# Side-chain swaps in a minibinder for PduK

The target is the BMC domain of PduK, a bacterial microcompartment shell protein from Salmonella typhimurium.

Target sequence: SLGLLEVCGLALAISCADIMAKSASITLLALEKTNGSGWMVIKITGDVASVQAAITTGAHFAEQWNGLVAHKVIARPGEGILLAET

Starting binder sequence: SASSAEARAKEEKLRKEFYEFYGDQPGLVDRFEKVLAVAKKKLNDDELYEMFEDFGAEEMALALILINLSGGDAEDFVKLFLIVLASQ

The two are predicted to dock like this:
Amino acid sequence: SLGLLEVCGLALAISCADIMAKSASITLLALEKTNGSGWMVIKITGDVASVQAAITTGAHFAEQWNGLVAHKVIARPGEGILLAET
Amino acid sequence: SASSAEARAKEEKLRKEFYEFYGDQPGLVDRFEKVLAVAKKKLNDDELYEMFEDFGAEEMALALILINLSGGDAEDFVKLFLIVLASQ
């Protein structure tokens, strides 16, 4: 499964990635800078239950700091989605 | 790529600014110094340049507060920043 969490700012992205990695058995794929708004996307992979739990935890943390932009879990991502990471 | 002098110049700018605004907060100062120490041990000059370029004093202070709340330390901070660089 692929988990996506979009947050406002580098500080929040780093801390959300930290809490997600510690809260579930997932792998951090990427912390990408997006457009000029300062938004960051965290990409994680793992089994669907672990990814769902991690994204829930990370989204909650980001929301507490008014920095949650978006989140999504893709249970069966196509190979191309995973290859888009760098 | 950045030279050692360029990375050091960026560091000194960040240190001056950070201490100007947050020097009276010992908890933040301690965490700041630990992150810089780990970063100098684990990052090359180009990576250090990028870290000091990406973090102004305000964003650094926020990152130090938030990483502490997530249960992370200086090692976690630097490791995660390396993932940011690898993701560019």
């Amino acid at each position: 499964s692929l988990g996506l969490l979009e947050v406002c700012g580098l500080a929040l992205a780093i801390s959300c990635a930290d809490i997600m990695a510690k809260s579930a058995s997932i792998t951090l794929l990427a912390l990408e800078k997006t457009n000029g708004s300062g938004w960051m996307v965290i990409k994680i992979t793992g089994d669907v239950a672990s990814v769902q739990a991690a994204i829930t935890t990370g989204a909650h943390f980001a929301e507490q700091w008014n920095g949650l932009v978006a989140h999504k879990v893709i249970a069966r991502p196509g190979e191309g989605i995973l290859l888009a990471e760098t | 790529s950045a030279s050692s002098a360029e990375a050091r110049a960026k560091e000194e700018k960040l240190r001056k600014e950070f201490y100007e605004f947050y020097g009276d907060q010992p908890g933040l100062v301690d965490r700041f110094e630990k992150v810089l120490a780990v970063a100098k041990k684990k990052l090359n000059d180009d990576e250090l340049y990028e870290m000091f370029e990406d973090f102004g004093a305000e964003e650094m202070a926020l990152a130090l507060i938030l990483i502490n709340l997530s249960g992370g330390d200086a090692e976690d901070f630097v490791k995660l920043f390396l993932i940011v660089l690898a993701s560019q």

Nothing here was measured: all structures and outcomes are computed predictions.

## Helices 4 and 5 and the scaffold behind them

Trial 1. Does A63R/L80M make a better, worse or equivalent binder?

Prediction: A far worse binder, so the starting design stays. Binder Ala63 originally rests against target Ala11, and Leu80 against target Ile14, Ala17 and Asp18. After the swaps, the binder cannot be placed reliably. Arginine may be too large for alanine's space, but the two swaps cannot be judged separately.

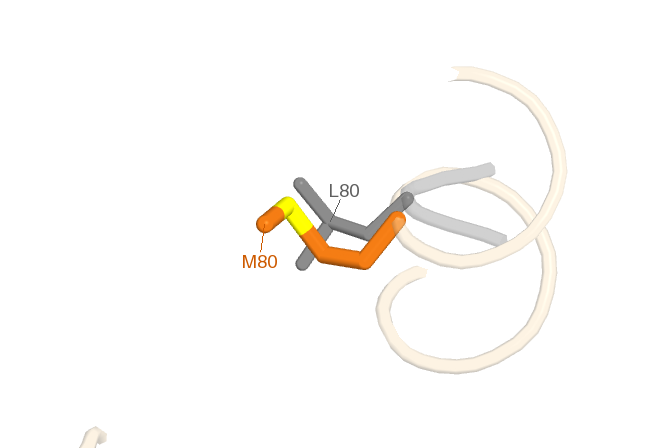
L80M, with the old binder laid onto the new pose, the old side chain gray and the new one orange; target residues would be blue, but none is close enough to draw. Only one of the repeated predictions is pictured each time, with dashes for its possible hydrogen bonds; the discussion ignores those that don't recur across predictions.

Trial 2. Would S4A/K41E/F81Y disrupt binding?

Prediction: No, it enhances predicted binding, and all three swaps are kept. Binder positions 4 and 41, in helices 1 and 2, make no lasting target contact. In helix 5, Tyr81 only grazes target Leu10 and Ile14, as phenylalanine did. The contacts do not explain the gain.

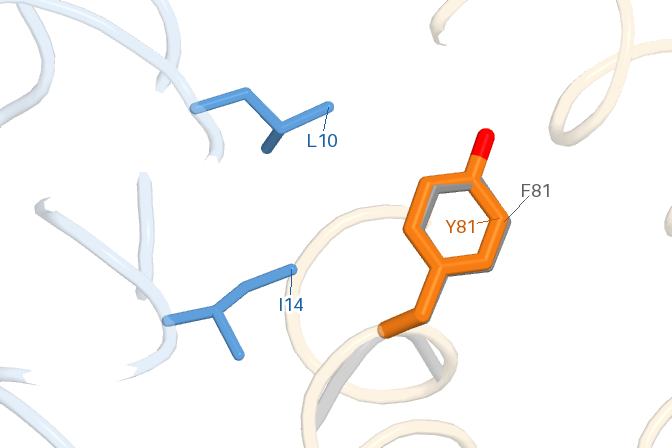
F81Y beside target Leu10 and Ile14.

Trial 3. Relative to the best design so far, would E59W/V84Y raise or lower binding?

Prediction: Most likely lower it, by a lot, so both swaps are dropped. Binder Glu59, in helix 4, hydrogen-bonds to the backbone of target Leu10 and Ala11, whereas tryptophan only brushes the latter. Tyr84 keeps valine's contacts with target Leu10, Leu31 and Met40 and adds target Lys33, which loses its salt bridge to binder Asp54. Binder Ile83 also leaves target Leu28 and Leu31, suggesting that the added bulk disturbs the fit.

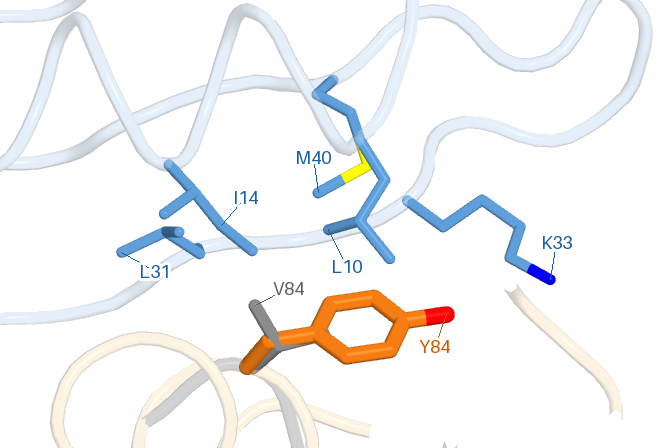
V84Y among target Leu10, Ile14, Leu31, Lys33 and Met40.

Trial 4. How does predicted affinity change with F21K/E47Q?

Prediction: It rises, and both swaps are carried forward. These binder positions, in helices 1 and 3, have no consistent target contact before or after. An effect on the binder's own fold is possible, but the contacts offer no explanation.

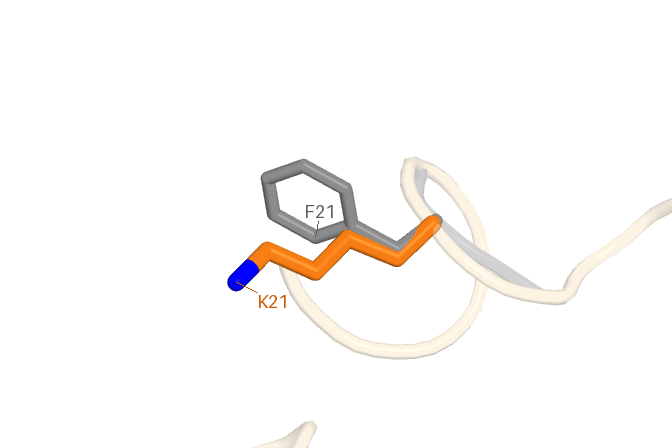
F21K, with no target residue near enough to draw.

## The end of helix 4 and its neighbors

Trial 5. Is the binder better, worse or equivalent with L69I/S70I/G72Y?

Prediction: Far worse, and the swaps are discarded. Binder Ile69 retains leucine's contact with target Trp65 but loses target Phe61. Ile70 lies against target Ser15, Ile19 and Phe61, giving up serine's hydrogen bond to target Asp18. In the following loop, Tyr72 hydrogen-bonds to target Ser15, but the backbone bonds from binder positions 71 and 72 to target Lys22 and Asp18 disappear. The loop may need glycine's flexibility, though that swap is not isolated.

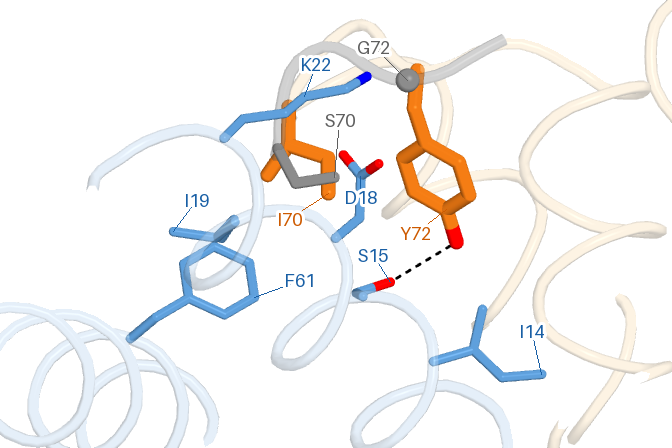
S70I/G72Y with target Ile14, Ser15, Asp18, Ile19, Lys22 and Phe61.

Trial 6. Would F55I/L66V/L80W disrupt binding?

Prediction: Yes, modelled binding is severely disrupted, and nothing is kept. Beforehand, binder Phe55 touches target Leu10, Leu66 spans target Ala11, Leu12, Phe61 and Trp65, and Leu80 meets target Ile14 and Asp18. Afterward, no dependable bound arrangement emerges. All three replacements are hydrophobic, which suggests that shape matters as well as greasiness.

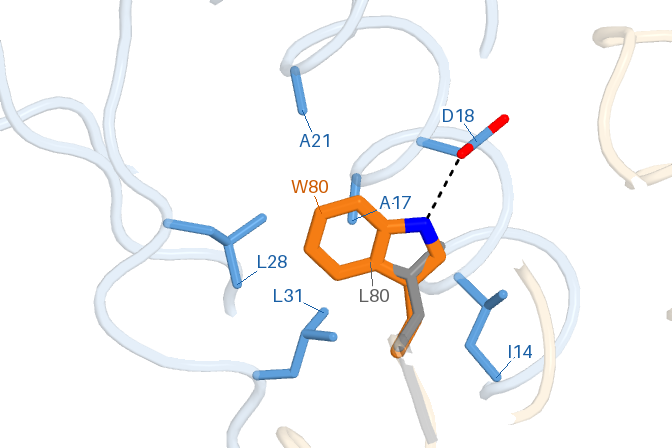
L80W with target Ile14, Ala17, Asp18, Ala21, Leu28 and Leu31.

Trial 7. Should L66S/S70W/S87I raise or lower binding relative to the best design so far?

Prediction: A steep drop is expected, so the swaps are set aside. The binder's position becomes uncertain, leaving only the old contacts to interpret. Serine at 66 probably cannot cover leucine's hydrophobic patch, and tryptophan at 70 replaces a small partner of target Asp18. Isoleucine at 87 displaces a serine that lies along target Ala30, Leu31 and Glu32 and hydrogen-bonds to the Leu31 backbone. Any of these could contribute.

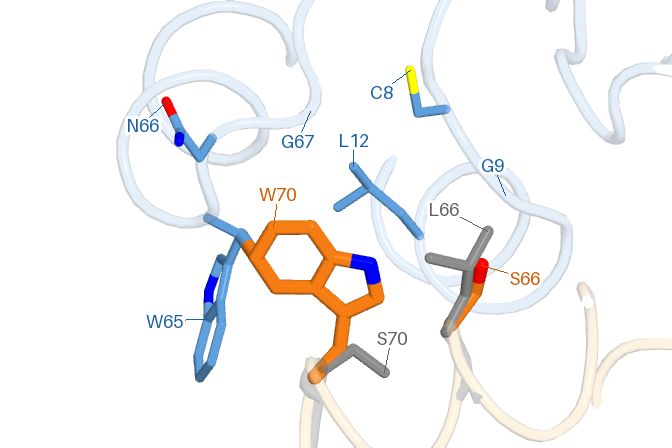
L66S/S70W, with the old binder laid onto the new pose, near target Cys8, Gly9, Leu12, Trp65, Asn66 and Gly67.

Trial 8. What happens to predicted affinity with S70H/Y81V?

Prediction: It holds steady, and the best design so far stands. Binder His70 trades serine's hydrogen bond to target Asp18 for contact with target Ser15 and Phe61, while still touching target Ile19. Val81 skims target Ile14, remaining as peripheral as tyrosine. The serine bond seems dispensable, or else the new packing offsets its loss.

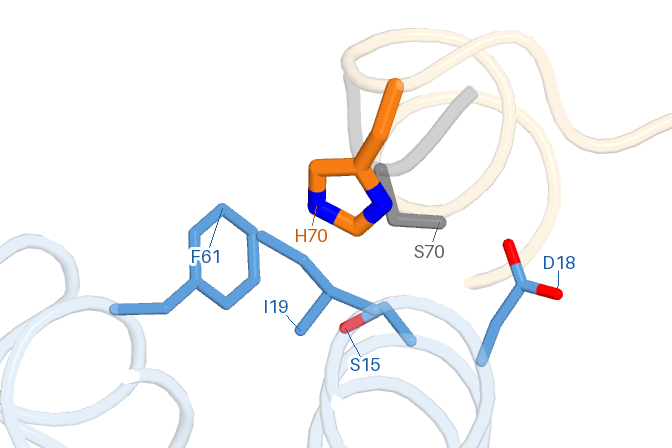
S70H with target Ser15, Asp18, Ile19 and Phe61.

Trial 9. Does F52Y/L69K give a better, worse or equivalent binder?

Prediction: A better binder, which becomes the best design so far. Binder position 52, in helix 3, has no persistent target contact with either side chain. Lys69 lies against target Phe61 and Trp65, as leucine did. Lysine can lay its carbon chain on aromatic rings while its charged tip stays in water, which may suit this site, but either swap could supply the gain.

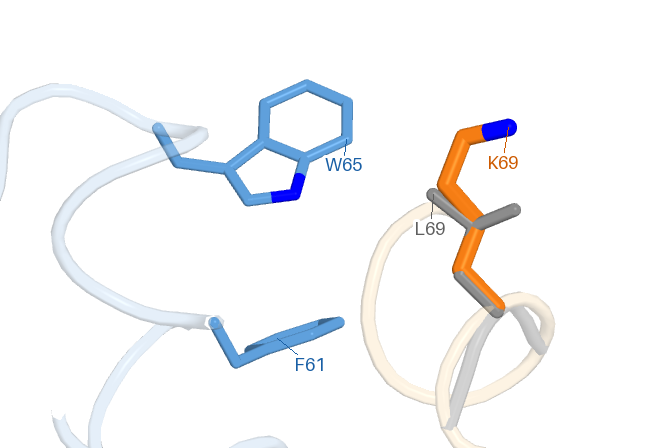
L69K beside target Phe61 and Trp65.

Trial 10. Would E59F/S70R disrupt binding?

Prediction: Yes, predicted binding suffers greatly, and neither swap stays. Binder Phe59 hardly reaches target Ala11 and cannot make glutamate's hydrogen bonds to the target backbone. Arg70 touches target Ile19 and Phe61 but leaves target Asp18, and binder Gly71 and Gly72 lose their backbone bonds to the target. Losing polar contacts at both ends of helix 4 may be more than the interface can absorb.

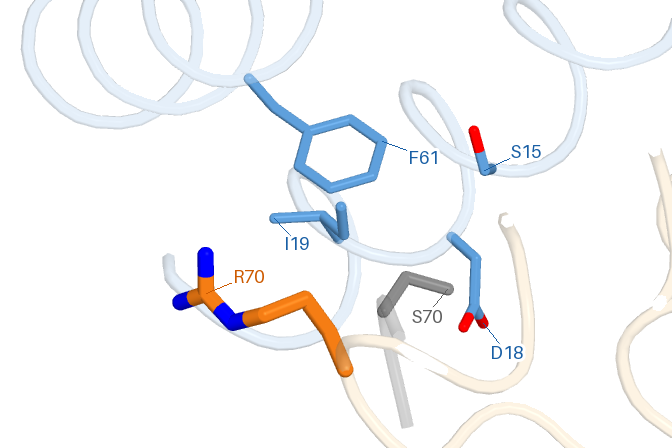
S70R with target Ser15, Asp18, Ile19 and Phe61.

## The helix 4 face over target Ala11, and outlying positions

Trial 11. Compared with the best design so far, would L62T/A63V/I67A raise or lower binding?

Prediction: Neither; binding is expected to stay about level, and the swaps are not adopted. Binder Thr62 and Val63 still meet target Ala11, and valine also reaches target Ile14. Ala67 loses isoleucine's contact with target Asp18 and just grazes target Ser15. Binder Ser70 and Gly71 lose their hydrogen bonds to the target, perhaps balanced by new packing of binder Phe55 and Phe77 on target Ile14.

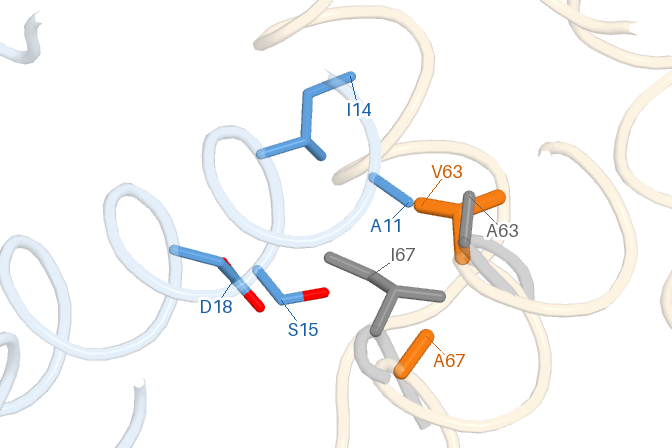
A63V/I67A with target Ala11, Ile14, Ser15 and Asp18.

Trial 12. How does predicted affinity respond to L62K/K69A?

Prediction: It stays about the same, so neither swap is kept. Binder Lys62 touches target Ala11 as leucine did. Ala69 retains target Phe61 but loses target Trp65, which binder Ile65 now contacts, possibly making up for the shorter side chain.

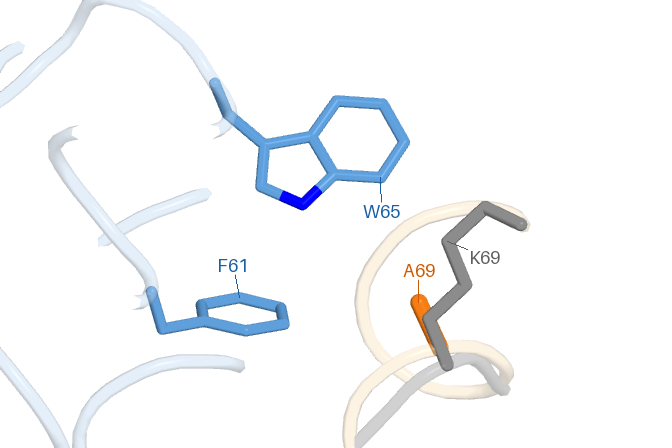
K69A beside target Phe61 and Trp65.

Trial 13. Is L66Y/I83M/V84F better, worse or equivalent?

Prediction: Equivalent, leaving the best design so far in place. Binder Tyr66 keeps target Ala11, Leu12 and Trp65, loses target Phe61 and adds a backbone hydrogen bond to target Ser15. Met83 covers target Leu28, Ala30 and Leu31, like isoleucine. Phe84 keeps valine's partners and adds target Lys33, whose salt bridge to binder Asp54 is lost. Larger side chains seem acceptable here when most of the hydrophobic packing survives.

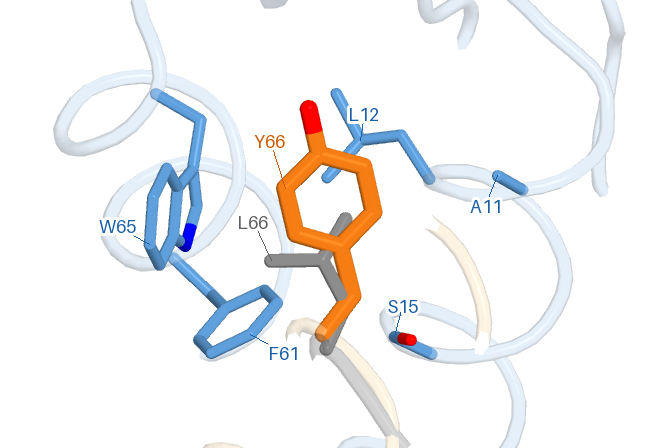
L66Y with target Ala11, Leu12, Ser15, Phe61 and Trp65.

Trial 14. Would A9E/L62K/K69A disrupt binding?

Prediction: No, modelled binding looks undisturbed, though the swaps are not carried forward. As in trial 12, binder Lys62 stays on target Ala11 and Ala69 on target Phe61, while binder Ile65 picks up target Trp65. The added Glu9, in helix 1, finds no regular target partner and makes no evident difference.

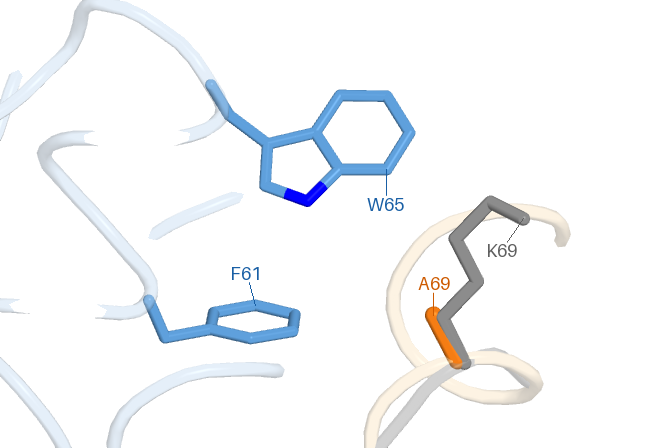
K69A with target Phe61 and Trp65.

Trial 15. Would A2P/Q25D raise or lower binding against the best design so far?

Prediction: Most likely neither, so the design is left as it is. Binder position 2 in helix 1 and position 25 in a loop form no stable target contact before or after, consistent with the lack of effect.

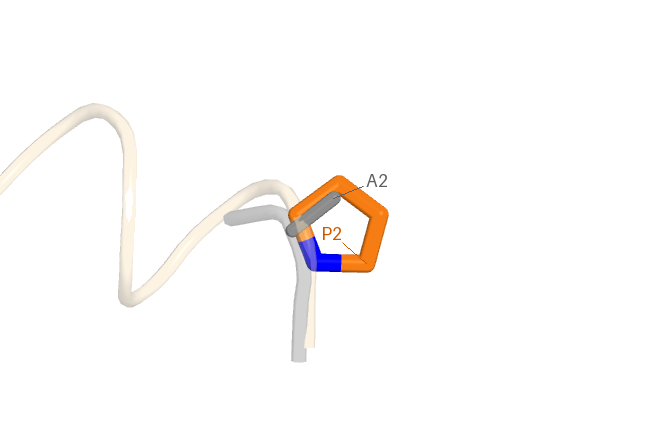
A2P, with no target residue close enough to show.

Trial 16. What does L62E/N68E do to predicted affinity?

Prediction: It holds steady, and the swaps are not retained. Binder Glu62 keeps leucine's contact with target Ala11, while position 68 still has no settled target partner. Binder Glu59 loses its hydrogen bonds to target Leu10 and Ala11, as binder Ser70, Phe77 and Leu80 gain contacts with target Phe61, Ile14 and Ala17, respectively. Those bonds therefore look replaceable, and their loss alone may not explain trials 3 and 10.

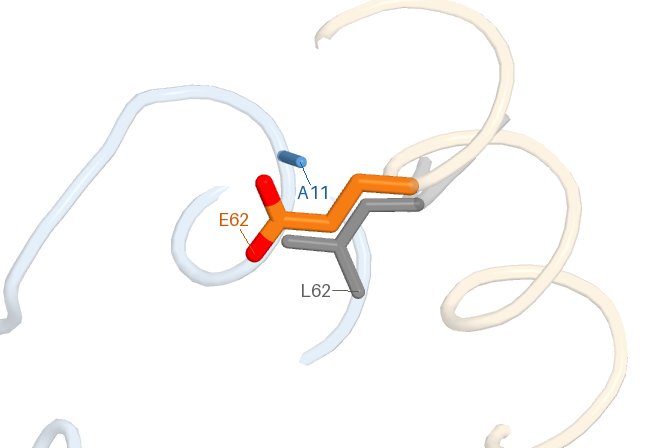
L62E beside target Ala11.

## The whole interface

The best design overall comes from trial 9. It carries S4A/F21K/K41E/E47Q/F52Y/L69K/F81Y and is predicted to bind far better than the starting design.

Final sequence: SASAAEARAKEEKLRKEFYEKYGDQPGLVDRFEKVLAVAKEKLNDDQLYEMYEDFGAEEMALALILINKSGGDAEDFVKLYLIVLASQ

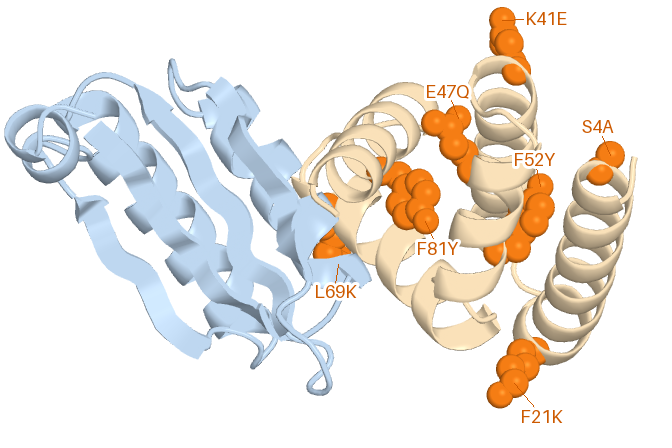
The final complex, with the target pale blue, the binder pale orange and the side chains that differ from the start as orange spheres.

What does PduK want from a binder? The predictions favor keeping the hydrophobic face of helices 4 and 5: Leu66 on target Ala11, Leu12, Phe61 and Trp65, Leu80 on target Ile14, and Ile83 and Val84 around target Leu31. Tyrosine, methionine and phenylalanine are tolerated together at binder positions 66, 83 and 84. Position 63 accepts alanine or valine, while 62 and 69 take both charged and uncharged side chains.

Around that face, the favored design keeps polar partners: Asp54 for target Lys33, Asp76 for target Lys22, Glu59 and Ser87 for the target backbone, and Ser70, Gly71 and Gly72 for target Asp18 and Lys22. Several of these bonds can give way when packing grows elsewhere. The predicted gains come with swaps mostly outside the interface, for reasons the contacts leave open.

The predictions disfavor combinations that put aromatics at binder position 59, arginine at 63, smaller residues at 66, tyrosine at 72, or methionine or tryptophan at 80. The same holds for isoleucine, tryptophan or arginine at 70, although histidine is tolerated there. Each of these comes with other swaps, so none can be blamed alone.